Designing a minibinder against a bacterial HTH gntR-type domain-containing protein

Target sequence: MKIILINGSSTPLYEQIKNAVKENIVKNILAPDEQLPSVRQLSKELNVSILTVKKAYDELEKEGFIVVRQGLGTFVAPLNSELIQEEKQKDIEEKLIIICRMAKSINLSESELIDLIRYIYEGGTNNE

Starting binder sequence: SVTRAEMEAALQRADQRLKEYLARIDAEGSPDMERRFDEALERIARVADEFERDDDGDKDFDAMLRRLRAALAIIDGDN

Structure prediction before any mutation:
């Protein structure tokens, strides 16, 4: 699991940790039932406060991405396809926002962008 | 009565105390010390979450500080 933190970011550290762990779970880099580092281990590895990591893990548990098994540790929650689909859809929406800004910067019209999306969706770039 | 700034400082000191206790676990390590750390961390984290919660209610920082000190006593007691 790779977590890269940006200390100058407007996003709080606990939220950066939470989002990084979610991404690893959604991309199946961390599999269901896989064990996560303890709060202690991750705090040491990332050089962040214990309370910051604890907050990130507590929020991940509330959102259903991880479970704490008392005496055994912290684990990726059992597969929840609805939760994973929702996170993937959010990622698609974020990327679409970026693509629309780029298209506007080169005066690619809405209709031209829609045509490109249809071409790609129908497998026009399967070679990649 | 306890101010917001005093409560924030107390939480920062609590994080430092947790780190110091972990260093002792690394040196002496026992299941009892690890259990005490887990219990204290859970209680301190709840106080921290209540302190940071963005709600309309007046916060009782005196009560929060008492709870924080009680949680720290779990790891300060015998050692």

Every structure and every change in binding described here is computed rather than measured.

1. True or false: L22Y with I44A would cost the binder some of its binding. Prediction: true, binding is lost. In the binder's first helix, Leu22 rests against target Arg40 and Ile50, while tyrosine keeps only Arg40. In its second helix, shortening Ile44 to alanine nearly removes a contact with target Leu51, whose backbone also loses a hydrogen bond from binder Asp15. Poorer cover of these nonpolar target residues may explain the loss. The starting sequence remains the working design.

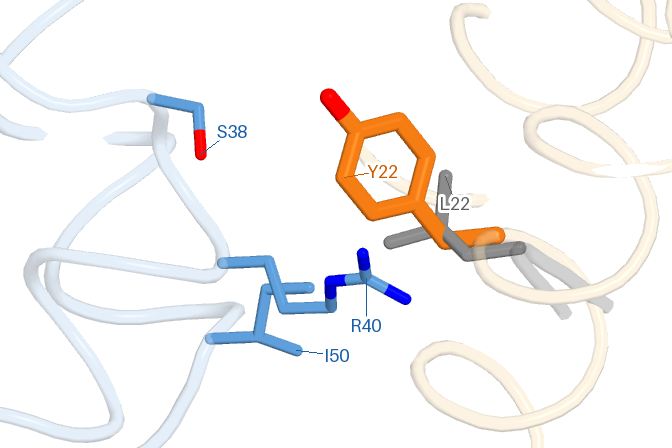
L22Y near target Ser38, Arg40 and Ile50, with the old binder laid onto the new pose, the old side chain gray, the new one orange and target residues blue. Only one of the repeated predictions is pictured each time, with dashes for its possible hydrogen bonds; the text follows the consensus of the predictions, so the two can differ.

2. What's the likely effect of L41Y with A45L? Prediction: likely a large loss in binding. Binder Leu41, in the second helix, nestles among target Val39, Ile50 and Lys54, and binder Ala45 lies against Lys54 one turn later. Both replacements add bulk, which may crowd a close fit, although the variant cannot be placed on the target reliably enough to tell.

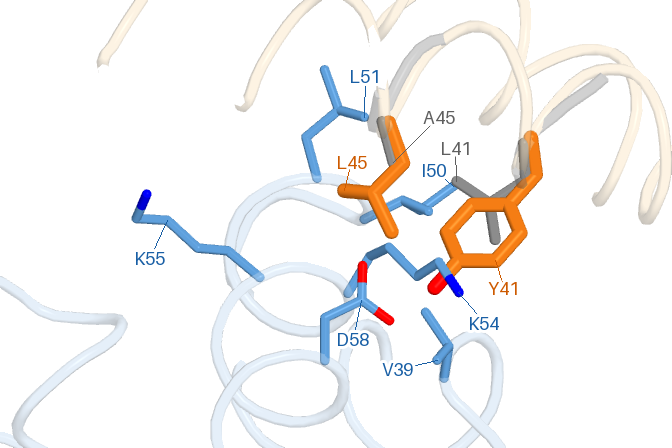
L41Y and A45L laid onto the earlier design's pose, with target Val39, Ile50, Leu51, Lys54, Lys55 and Asp58.

3. How would you rate K19M, D26E and L41E together? Prediction: very harmful to binding, most likely. In the binder's first helix, Lys19 touches target Ile50 and Asp26 forms a salt bridge with target Arg40. No dependable arrangement emerges for the variant. Putting a charge into the largely nonpolar site of binder Leu41 is a plausible cause, but this round does not isolate it.

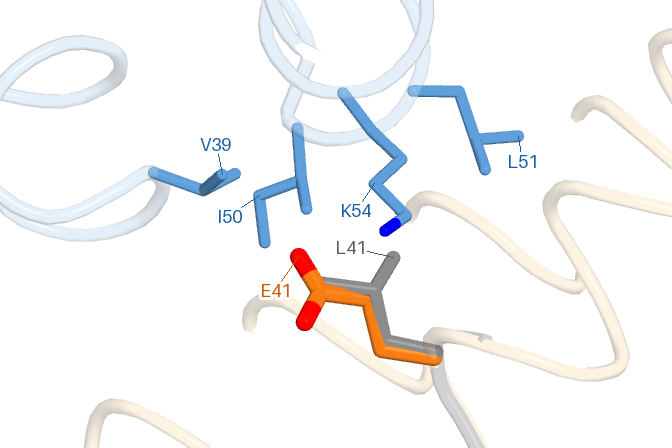
L41E laid onto the earlier design's pose, with target Val39, Ile50, Leu51 and Lys54.

4. Does E42D with A45I hurt or help binding? Prediction: it hurts greatly. Binder Glu42 and Ala45 both meet target Lys54, the first through a salt bridge and the second by packing. Aspartate has less reach and isoleucine needs more room, so either could disturb that lysine, though the variant's position is too uncertain to show it.

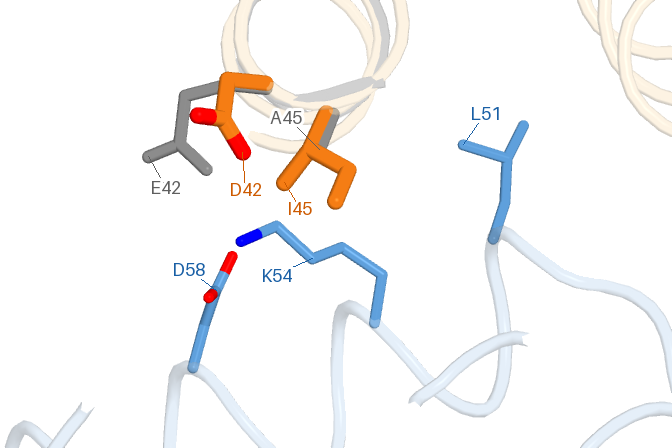
A45I and E42D laid onto the earlier design's pose, with target Leu51, Lys54 and Asp58.

5. Does the D15Q, F37Y, L41I variant show enhanced affinity over the working design? Prediction: no, greatly diminished. Binder Asp15 sits against target Ser49 and Leu51 and hydrogen-bonds to the backbone of Ile50 and Leu51, while binder Phe37 and Leu41 cover Ile50. The new contacts are uncertain. The lost charge, the added hydroxyl and the altered branching could each spoil the fit around Ile50.

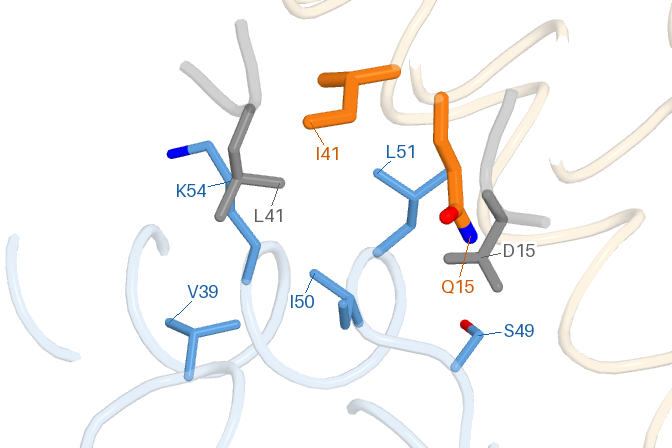
D15Q and L41I with target Val39, Ser49, Ile50, Leu51 and Lys54.

6. True or false: D15E with E52D would weaken binding. Prediction: false; binding stays about the same. Binder Glu15 keeps the hydrogen bond to the target's Ile50 backbone and trades the one to Leu51 for one to Ser49. In the second helix, shortening Glu52 drops its salt bridge to target Lys55, and binder Leu18 and Leu22 also leave Ile50. The contacts do not explain why these losses cost so little. Neither replacement is kept.

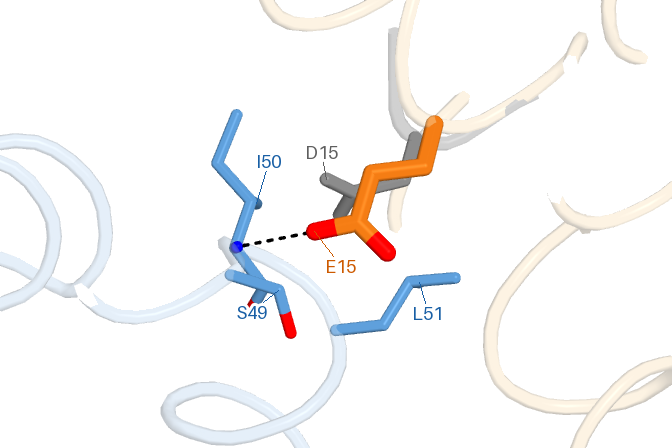
D15E with target Ser49, Ile50 and Leu51.

7. What's the likely effect of L22M with E52D? Prediction: likely a gain in binding. Binder Met22 lies against target Arg40, where leucine touched both Arg40 and Ile50, and binder Phe37 now reaches Arg40 too. This time Asp52 preserves the salt bridge to target Lys55. Since E52D also appeared in the neutral round 6, flexible methionine may be helping the binder settle around Arg40, but it is not tested alone. Both replacements enter the working design.

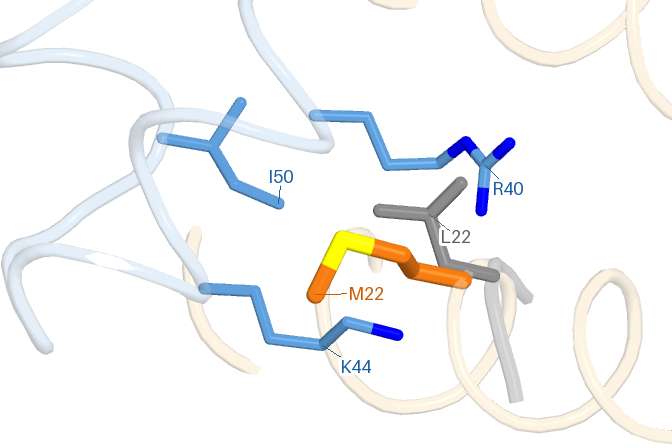
L22M with target Arg40, Lys44 and Ile50.

8. How would you rate D15H with D52Y? Prediction: harmful to binding, most likely. Binder His15 still touches target Leu51 but makes none of aspartate's backbone hydrogen bonds, and Tyr52 gives up the salt bridge to target Lys55. Binder Lys19 and Ile44 also slip off Ile50 and Leu51, respectively. Carboxylates suit backbone NH groups and lysines, so exchanging both for rings probably removes useful anchors.

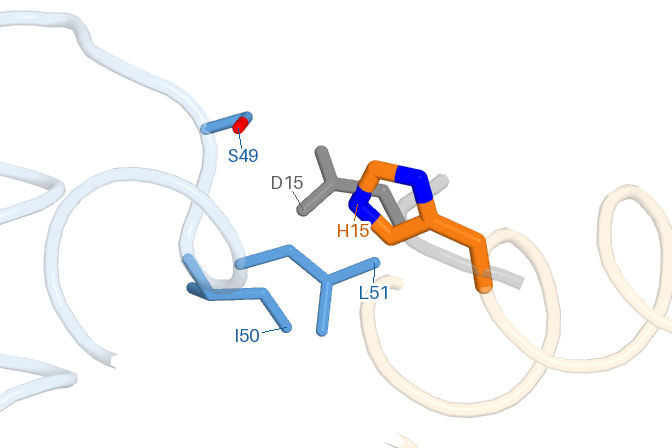
D15H with target Ser49, Ile50 and Leu51.

9. Do L11M, F37Y and E42A together hurt or help binding? Prediction: they hurt greatly. Binder Leu11, in the first helix, only grazes target Leu51, but Phe37 presses on target Arg40 and Ile50, and Glu42 pairs with Lys54. Alanine cannot make that salt bridge, and tyrosine's hydroxyl may fit poorly. Without a trustworthy model of the complex, the cause stays open.

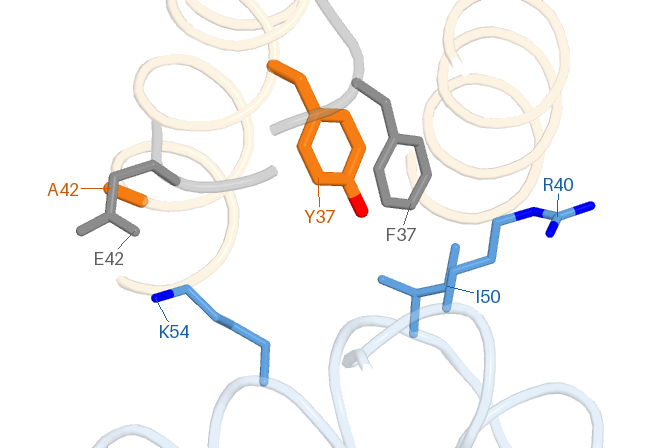
F37Y and E42A with target Arg40, Ile50 and Lys54.

10. Does the F37A, I44G variant show enhanced affinity over the working design? Prediction: no, diminished. Binder Ala37 loses the ring's contacts with target Arg40 and Ile50, and Gly44 hardly reaches Leu51. Binder Asp15 also lets go of Leu51, and Asp26 loses a salt bridge that the working design makes with target Lys44. New contacts, from binder Leu18 and Ala48 to Leu51 and from Ala45 to Lys55, apparently cannot make up for the missing bulk. Glycine may also loosen the helix.

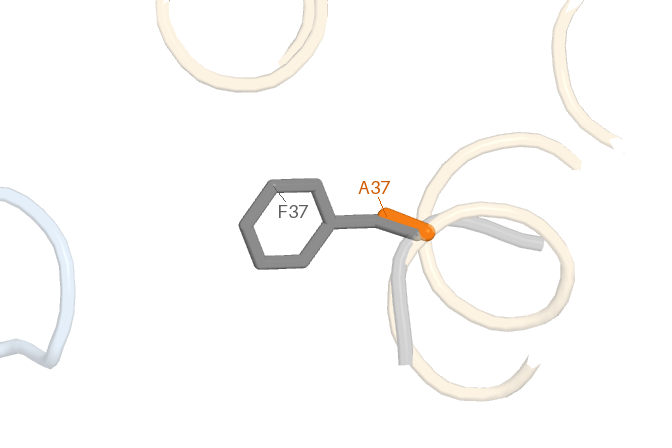
F37A with the old binder laid onto the new pose and no target residue near enough to draw.

11. True or false: E34N, E42R and D52L would cost the binder some binding. Prediction: true, binding is lost. Binder position 34, in the second helix, only brushes target Arg40 before and after. Arg42 forfeits the salt bridge to target Lys54, and Leu52 the one to Lys55. Removing Glu42 ends a like-charge approach to target Asp58, but the lysine pairings seem to matter more.

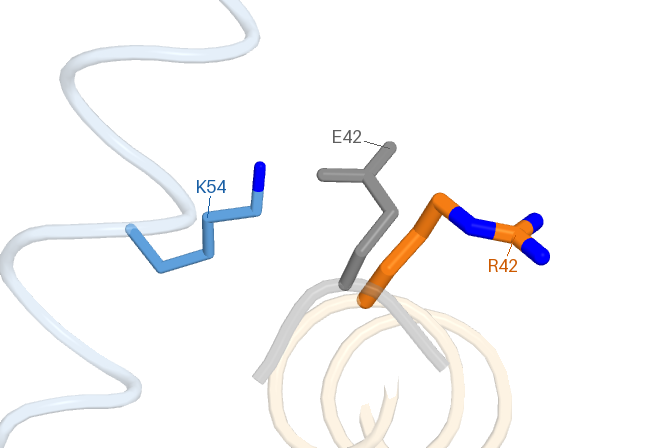
E42R with target Lys54.

12. What's the likely effect of L11M with E34R? Prediction: likely a loss in binding. Binder Met11, like leucine, scarcely meets target Leu51. Arg34, however, puts a positive charge close to target Arg40, where glutamate made only glancing contact. Repulsion is the likeliest explanation, which suggests that charge matters even at the rim of the interface.

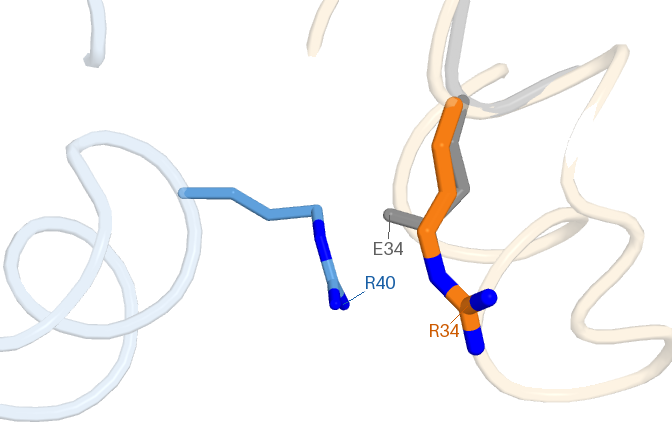
E34R with target Arg40.

13. How would you rate D15Q with D26I? Prediction: very harmful to binding, most likely. In the working design, Asp26 bridges to target Arg40 and Lys44, which isoleucine cannot do. Glutamine replaces the binder's short, charged partner for the target's Ile50 and Leu51 backbone with a longer, neutral one. The variant finds no convincing position, perhaps because both polar anchors of the first helix change at once.

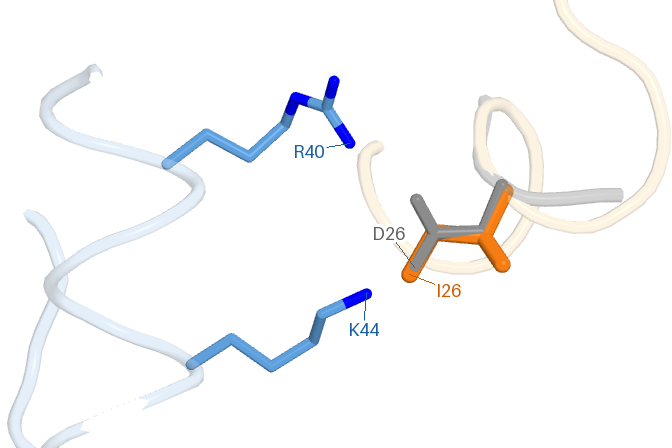
D26I laid onto the earlier design's pose, with target Arg40 and Lys44.

14. Does D15H with A45L hurt or help binding? Prediction: it hurts greatly. The variant's contacts cannot be read with confidence. Binder His15 lost the hydrogen bonds to the target backbone in round 8, and here it comes with a leucine where small Ala45 meets target Lys54. The steeper decline fits crowding at position 45, as do rounds 2 and 4.

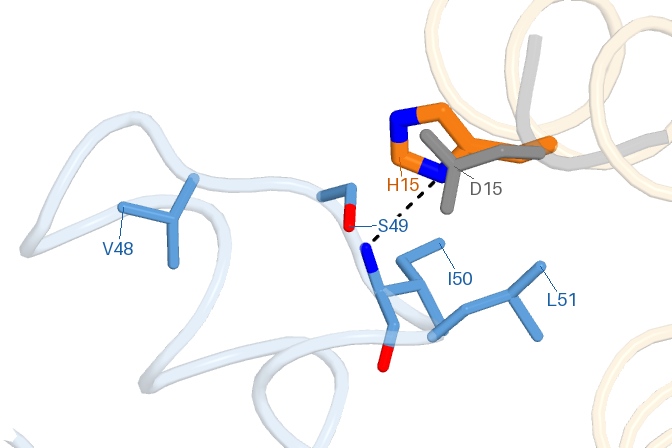
D15H with target Val48, Ser49, Ile50 and Leu51.

15. Does the L11I, D54E variant show enhanced affinity over the working design? Prediction: yes, enhanced. Binder position 11 still only skims target Leu51, and binder position 54, in a loop, has no lasting target contact as either acid. Binder Asp15 even stops packing against Ser49, and Leu18 and Lys19 against Ile50, so the contacts do not account for the gain. Both replacements are carried forward.

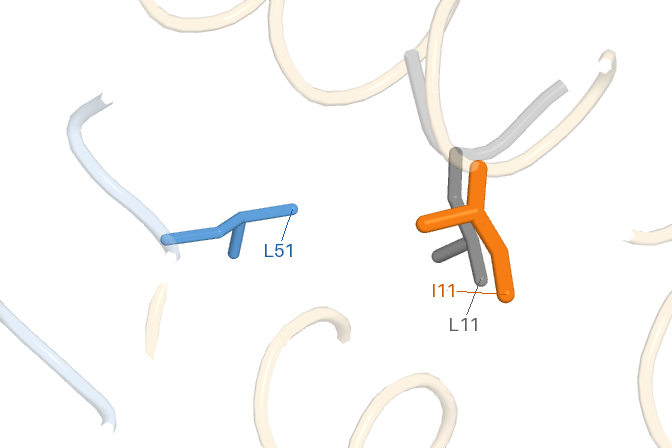
L11I with target Leu51.

16. True or false: M22S, D32A and D58G would weaken binding. Prediction: false; the binder gains binding. In the current working design, Met22 lies against target Arg40 and Ile50. Ser22 keeps the Arg40 contact and adds hydrogen bonding to it, including a backbone bond. Binder Ile25 also meets Arg40, Leu18 returns to Ile50, and Asp15 hydrogen-bonds to Ser49. Binder positions 32, in the second helix, and 58, in a loop, make no sustained target contact before or after. A small polar partner for Arg40 is a plausible reason for the gain, though the replacements are not separated. All three are kept.

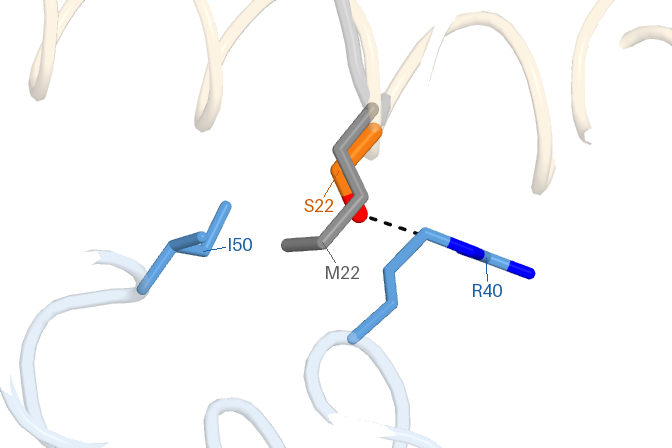
M22S with target Arg40 and Ile50.

The best design overall comes from round 16 and is predicted to bind far better than the start. It carries L11I, L22S (by way of methionine), D32A, E52D, D54E and D58G, and its interface is modelled with confidence.

Final binder sequence: SVTRAEMEAAIQRADQRLKEYSARIDAEGSPAMERRFDEALERIARVADEFDREDDGGKDFDAMLRRLRAALAIIDGDN

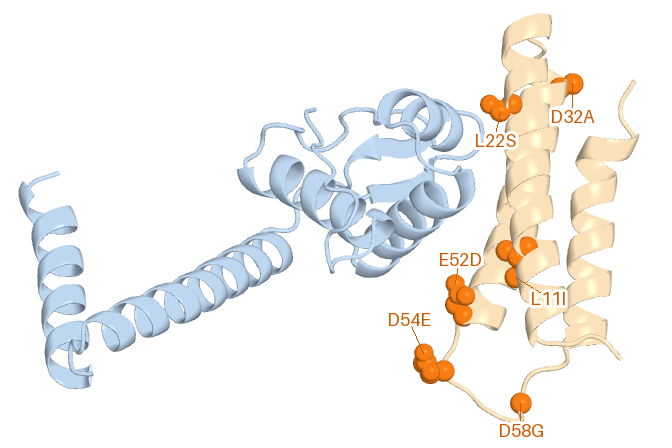
The whole final complex, with the target pale blue, the binder pale orange and side chains that differ from the start as orange spheres.

The predictions favor a nonpolar center over target Val39, Ile50 and Leu51, supplied by binder Leu18, Phe37, Leu41 and Ile44, with a small Ala45 against target Lys54. They favor an acid at binder position 15 to hydrogen-bond with target Ser49 and the neighboring backbone. Around this center, binder acids answer the target's positive charges: Asp26 pairs with Arg40 and Lys44, Glu34 with Arg40, Glu42 with Lys54, and Asp52 with Lys55. Target Arg40 also takes hydrogen bonds from binder Ser22 and packing from Ile25 and Phe37.

Because every round combines replacements, the cautions for single positions are inferences. The predictions disfavor enlarging binder Ala45, replacing Leu41 or Phe37, trimming Ile44, putting glutamine or histidine at position 15, and turning the acids that face the target's arginine and lysines into neutral or positive residues.